User: The target is an HPt domain-containing protein from Gemmatimonadota: MCQTADEGKSPDELLAEVYREFRDGLARRIDTIRSALERLASAYDAGAADTFYRTAHTLKGTAASFEADELVDPAEGLADLGLRWFEDGDLDPLEVSAAFRHLEELEGAVQRYLERVEGDAVG

The starting design is a 90-residue minibinder: MSEFEEDISEDIRLLIKLAELLFPIFKMLKKGKKNKEEEKKIMRRASKIFIKMLQNIQEFGDEDFSEEELEKIVSNPEQLEKLKKWLEKQ

Structure prediction before any mutation:
Amino acid sequence: MCQTADEGKSPDELLAEVYREFRDGLARRIDTIRSALERLASAYDAGAADTFYRTAHTLKGTAASFEADELVDPAEGLADLGLRWFEDGDLDPLEVSAAFRHLEELEGAVQRYLERVEGDAVG
Amino acid sequence: MSEFEEDISEDIRLLIKLAELLFPIFKMLKKGKKNKEEEKKIMRRASKIFIKMLQNIQEFGDEDFSEEELEKIVSNPEQLEKLKKWLEKQ
């Protein structure tokens, strides 16, 4: 919910809150992707493939919207693999290895992004 | 409910929050009140994010989102159109 009506927050403070909520949600999105990938690495599961694909694809688009360009390429790599797995109903060990590499790249990109945008807080 | 549905709901909540930010700024513009350059800049940023996120959600094809949440976003087509036209002039 937005603040109570007319609390005196400026538009720039409100926009900063929206950016902060995007940033605060990144760890949870990463966790969702990792959990789904670990399930898929054990055995194909259509639900896990769907979760993996949709979370990565959404993250790619949302990251672009928030000028988090560092995240776009690794998220796209994950989304491309997730789509193939979901549509074809199988996976290949080389693809699972590539997905783990994309995930590591995504995690590193998130850290670089957070350091870039949080400035002195480094968080 | 899947973990993915929870993540999509977060994007919808961000869109609603962006819309709630934009509405007061639109009201100030309609009153003919002069906007400070910073308010105009903030509106431009929020509008870009809103439009890109809406377009991104539509790329999923049809609905993994609740119809009620989507209806809140699209129930204000006049506001969205005015925002897009304002952006095109900038």

Where do they meet?

Expert: Binder helices 1 and 2 cover a largely helical site. Hydrophobic side chains meet target Pro11, Leu15, Val18 and Phe66, while acids on helix 1 pair with target Arg28 and Arg29. All structures and binding effects here are predictions, so experiments might disagree. Each step makes swaps in the template, the best binder so far.

User: Binder Glu10 pairs with target Arg28, Leu21 touches target Pro11, Leu14 and Leu15, and Ile49 touches target Tyr19, Ser65 and Phe66. Does E10Q/L21Q/I49F bind more tightly than the template?

Expert: No, it is predicted to bind much less tightly. No reliable pose emerges. Lost charge, lost hydrophobic contact and crowding could each contribute.

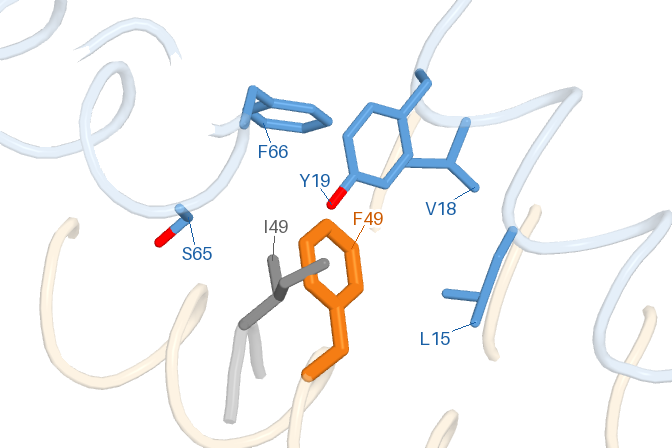
I49F near target Tyr19, Ser65 and Phe66, with the old side chain gray, the new one orange and target residues blue. These views use one predicted model apiece and draw its polar contacts as dashes; the description keeps to bonds found in a majority of the models.

User: Besides Glu10's pairing, binder Asp11 engages target Arg29 and Thr62, and Glu3 grazes target Thr32. Does E3A/E10K/D11S make the binder stickier?

Expert: No, far less sticky in the prediction, with no dependable placement. Removing acids and facing the target's arginines with lysine probably spoils the charge match.

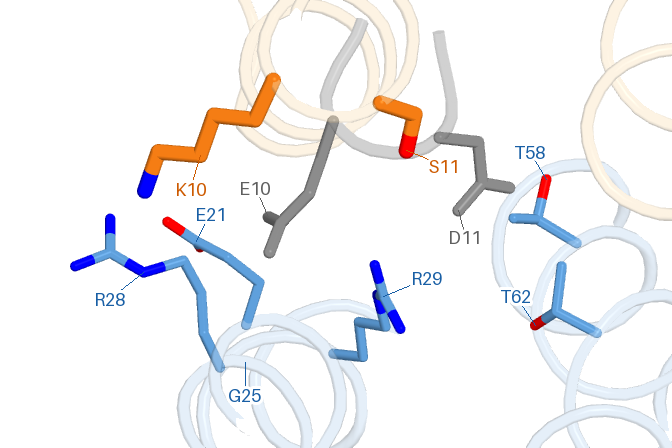
E10K/D11S near target Arg28, Arg29 and Thr62.

User: Binder Glu20 brushes target Cys2, and loop residue Asp64 has no lasting contact. What is your best estimate for E20Q/D64P?

Expert: It preserves binding, by this estimate. Neither new residue holds onto the target, which may explain the indifference. The template stays.

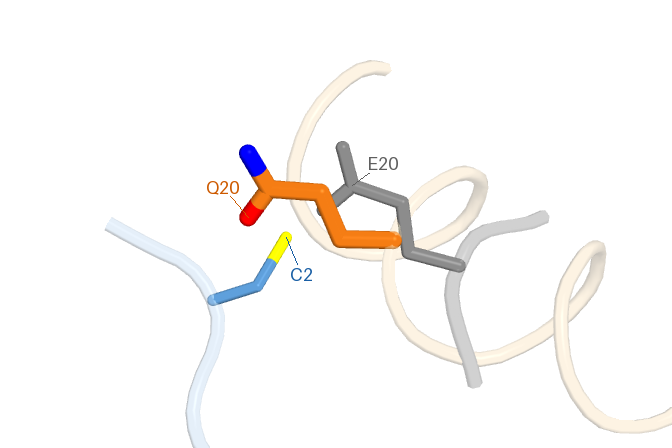
E20Q near target Cys2.

User: Binder Lys17 touches target Val18 and pairs with target Glu21, while Ile49 sits against target Phe66. How would K17Y/I49W change the interaction?

Expert: It would be expected to weaken it greatly. No trustworthy pose results. A second aromatic at binder position 49 suggests limited room, though losing the lysine's charge may also matter.

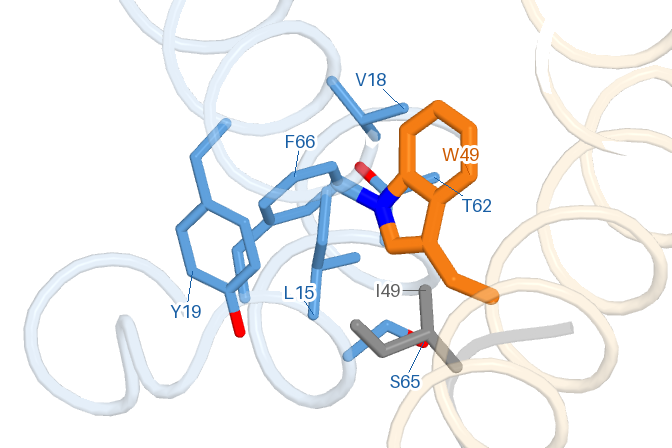
I49W near target Tyr19, Ser65 and Phe66.

User: Binder Ala46 grazes target Leu15, and Met53 rests on target Phe66. State whether A46P/M53Y is favourable for binding.

Expert: Unfavourable, as modelled. Pro46 meets target Leu15 and Tyr53 reaches target Thr58, Thr62 and Phe66, but the binder shifts. Proline may distort helix 2, or tyrosine may need too much space.

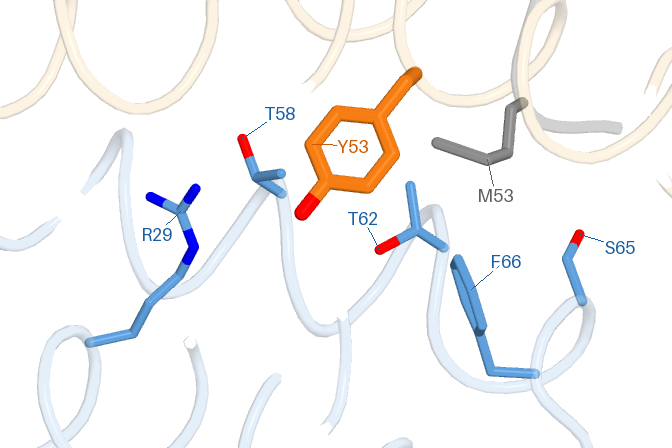
M53Y near target Thr58, Thr62 and Phe66.

User: Binder Lys41 and Lys48, on helix 2, make no persistent target contact. Does K41R/K48R bind more tightly?

Expert: Yes, much more tightly by prediction, and it becomes the template. Neither arginine makes a stable contact in this structure, so the contacts leave the gain unexplained.

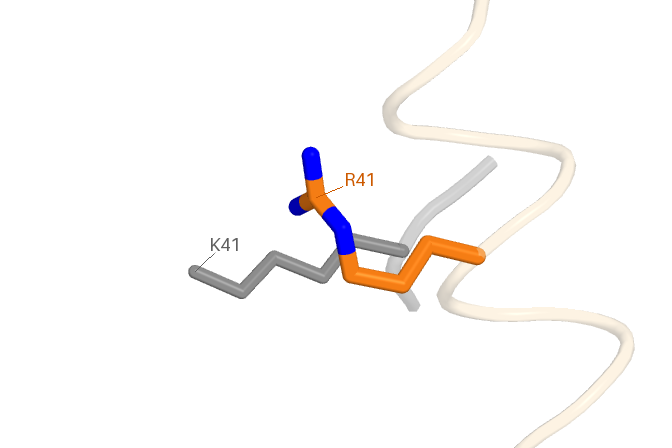
K41R, with no target residue close enough to draw.

User: Binder Glu3 now pairs with target Arg39, while Pro24 has no regular partner. Does E3P/P24Y make the binder stickier?

Expert: Yes, stickier as modelled, and both swaps join the template. Pro3 rests on target Thr32. Tyr24 lies against target Pro11 and Leu14 and hydrogen-bonds to the backbone of target Lys9, plausibly helping by extending the interface.

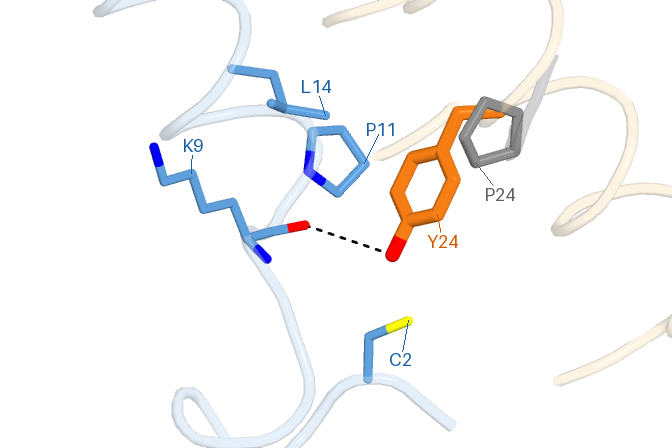
P24Y near target Lys9, Pro11 and Leu14.

User: Binder Glu10 pairs with target Arg28, and Met53 touches target Phe66. Does E10A/M53E strengthen, weaken or preserve binding?

Expert: It weakens it greatly, by this estimate. The binder shifts, with Ala10 against target Arg29 and Glu53 hydrogen-bonding to target Thr62 and Ser65. These contacts probably cannot repay the lost salt bridge and hydrophobic packing.

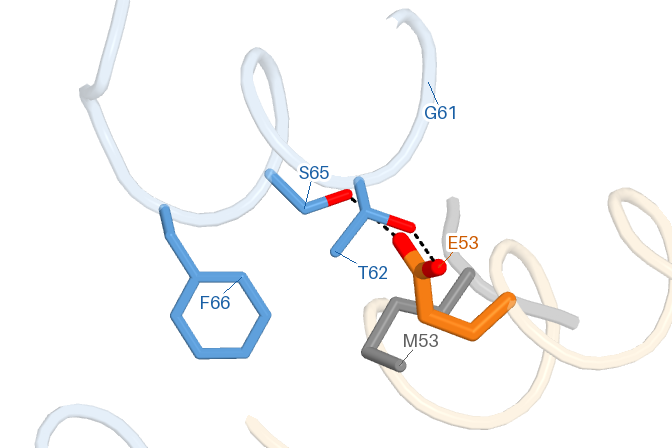
M53E near target Thr62, Ser65 and Phe66.

User: Binder Tyr24 bonds to target Lys9's backbone, and Phe60 lies against target Tyr53, Arg54 and His57. How would Y24F/F60H change the interaction?

Expert: It would weaken it, according to the prediction. Phe24 keeps the ring's packing but lacks the hydroxyl for the hydrogen bond, and His60 has no lasting contact. Either loss could be responsible.

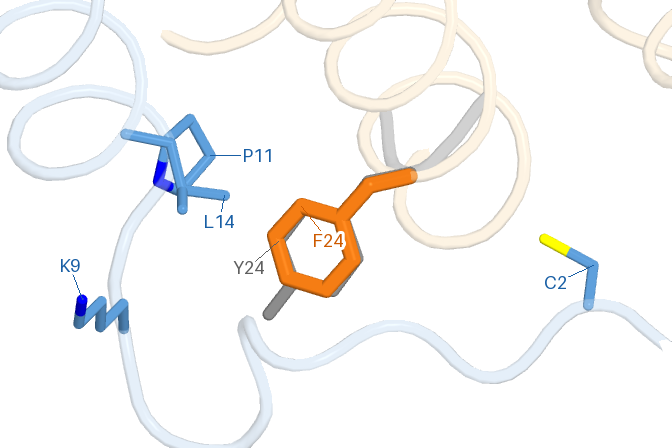
Y24F near target Lys9, Pro11 and Leu14.

User: Binder Arg45 touches target Leu15, hydrogen-bonds to target Tyr19 and pairs with target Glu67; Lys52 touches target Ser65. State whether R45Y/K52F is favourable.

Expert: Strongly unfavourable, as computed. Tyr45 retains only target Leu15, and Phe52 meets target Gly61. The rings apparently cannot replace long, charged side chains at this partly polar patch.

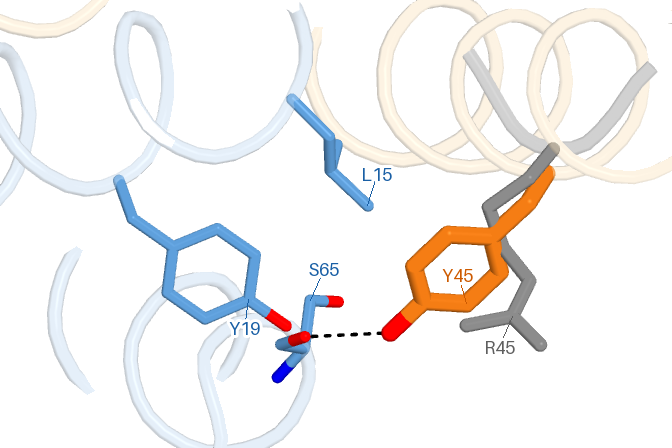
R45Y near target Leu15, Tyr19 and Ser65, with the old binder laid onto the new pose.

User: Binder Glu10, Leu18 and Glu59 engage target Arg28, Val18 and His57, respectively. Does E10A/L18A/E59D bind more tightly?

Expert: No, predicted binding is much looser. Ala10 loses the salt bridge, Ala18 only grazes target Val18, and Asp59 no longer hydrogen-bonds to target His57. The shorter side chains seem to lack reach.

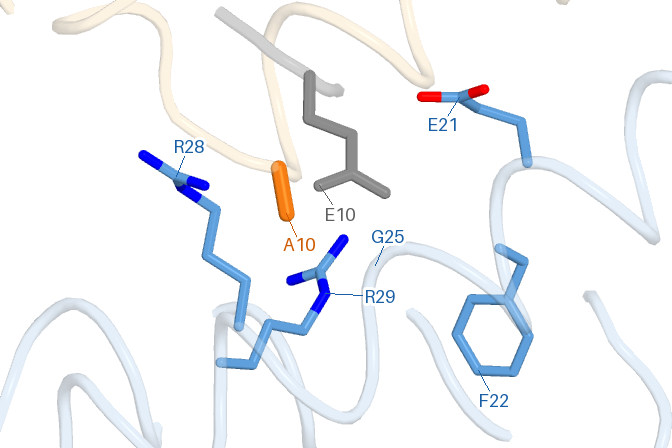
E10A near target Arg28 and Arg29.

User: Binder Glu39 skims target Pro11, while Asn56 touches target Gly61 and bonds to target Thr58's backbone. Does E39L/N56V make the binder stickier?

Expert: No, about equally sticky as modelled, so the template stays. Leu39 meets target Pro11, and Val56 meets target Thr58, Gly61 and Thr62. Added packing may offset lost hydrogen bonding.

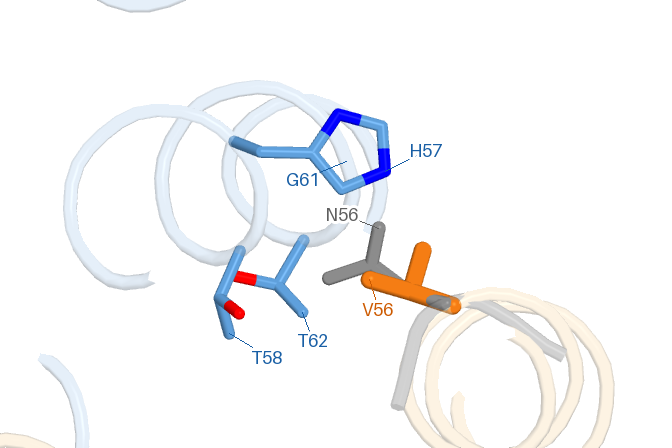
N56V near target Thr58, Gly61 and Thr62.

User: Binder Lys17 pairs with target Glu21, and Ile42 nestles against target Pro11, Asp12 and Leu15. What is your estimate for K17Y/I42F?

Expert: It greatly weakens predicted binding. Tyr17 touches target Glu21 without a salt bridge, and Phe42 keeps only target Leu15. Lost charge and a poorly fitting ring are both plausible causes.

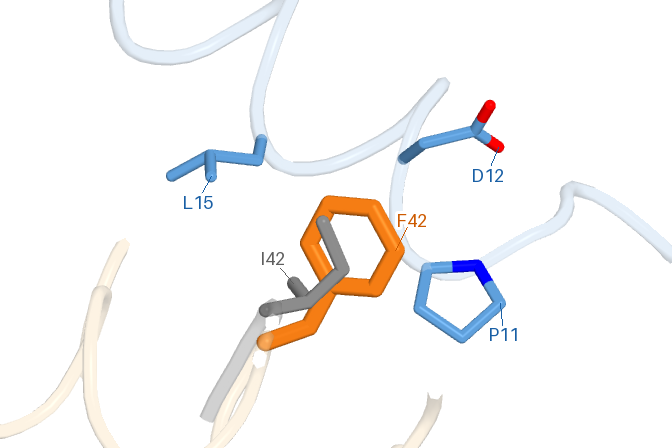
I42F near target Pro11, Asp12 and Leu15.

User: Binder Asp7 and Glu10 pair with target Arg28, and Asp11 with target Arg29. How would D7H/E10Y/D11N change the interaction?

Expert: It would be expected to weaken it sharply. His7 hydrogen-bonds to target Thr55, Tyr10 to the target backbone at Glu21 and Phe22, and Asn11 to target Thr62. Such bonds seem a poor substitute for charge pairing with the arginines.

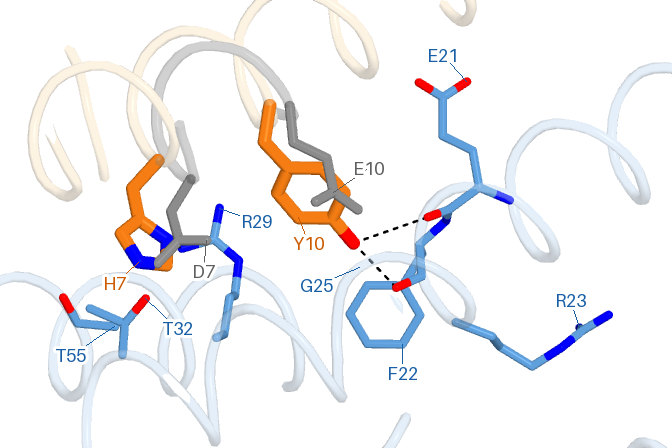
E10Y/D7H near target Glu21, Phe22, Arg29 and Thr55.

User: Binder Phe4 touches target Arg54 and Thr55, Ile42 sits by target Asp12, and Met53 by target Phe66. State whether F4V/I42T/M53L is favourable.

Expert: It looks neutral in the prediction, and the template stays. Val4 meets target Thr51 and Arg54, and Thr42 hydrogen-bonds to target Asp12. Leu53 touches target Thr62 and bonds through its backbone to target Ser65. Gains and losses may cancel.

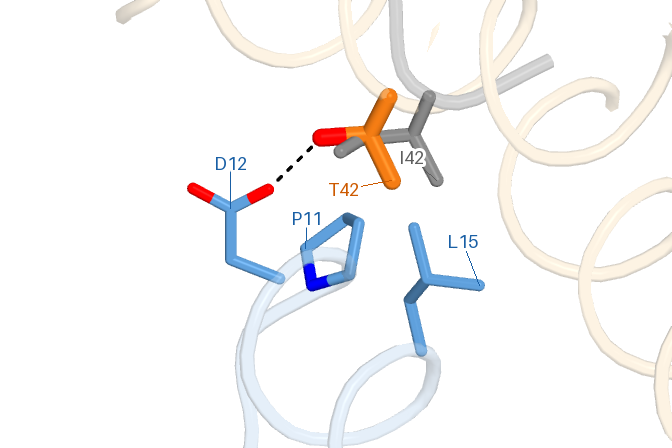
I42T near target Pro11, Asp12 and Leu15.

User: Binder Ile49 contacts target Tyr19, Ser65 and Phe66, and Phe60 covers target Tyr53, Arg54 and His57. Does I49T/F60M bind more tightly?

Expert: No, less tightly as computed. Thr49 hydrogen-bonds to target Tyr19 and still touches target Phe66, while Met60 keeps only target His57. Losing the ring's broad contact may be the cost.

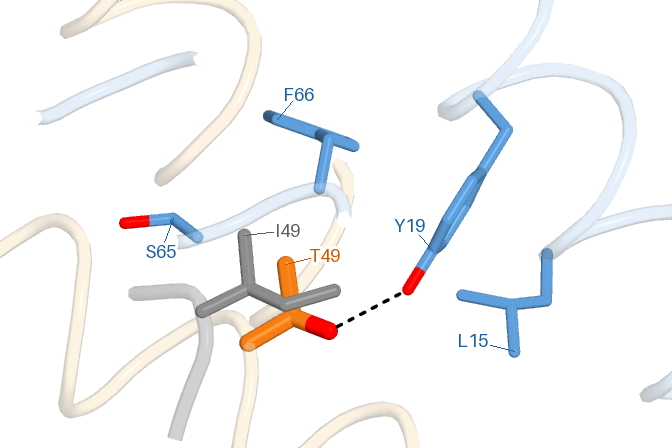
I49T near target Tyr19, Ser65 and Phe66.

User: Binder Ile42 touches target Pro11, Asp12 and Leu15, while Ile49 and Met53 share target Phe66. Does I42V/I49T/M53L make the binder stickier?

Expert: Yes, it is predicted to be stickier and becomes the template. Val42 keeps the same partners. Thr49 hydrogen-bonds to target Tyr19 and the backbone of target Ser65. Leu53 lies against target Thr62 and Phe66, its backbone bonding to target Ser65. Combining packing with hydrogen bonds probably suits this patch. That casts suspicion on F60M in the previous step, though no swap is isolated.

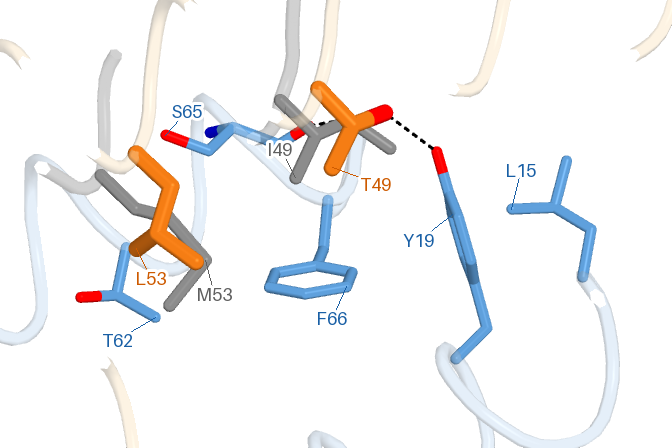
I49T/M53L near target Tyr19, Thr62, Ser65 and Phe66.

User: Which design comes out best?

Expert: The one carrying E3P/P24Y/K41R/I42V/K48R/I49T/M53L, predicted to bind far better than the start: MSPFEEDISEDIRLLIKLAELLFYIFKMLKKGKKNKEEEKRVMRRASRTFIKLLQNIQEFGDEDFSEEELEKIVSNPEQLEKLKKWLEKQ

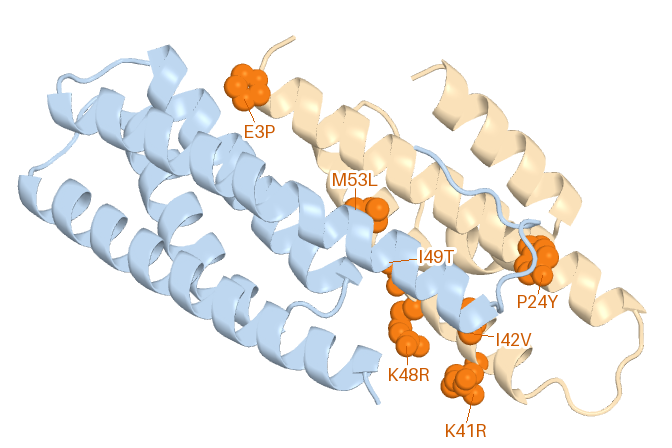
The final complex, with the target pale blue, the binder pale orange and side chains that differ from the start as orange spheres.

User: What does this target want from a binder?

Expert: The predictions favour matched charges around a hydrophobic centre. Acids at binder positions 7, 10 and 11 face target Arg28 and Arg29. Binder Lys17 and Arg45 pair with target Glu21 and Glu67, and in the final complex binder Arg41 and Arg48 also reach target Asp12 and Glu67.

In the centre, binder leucines 14, 18 and 21 supply packing, alongside modestly sized Val42, Thr49 and Leu53, the last two also making hydrogen bonds. At the edges, the predictions favour binder Tyr24, with its hydroxyl, and Phe60.

Because the swaps come in groups, individual blame is uncertain. Still, the predictions argue against removing the paired charges, putting aromatics at binder positions 17, 42, 45, 49 or 53, or placing an acid beside target Phe66.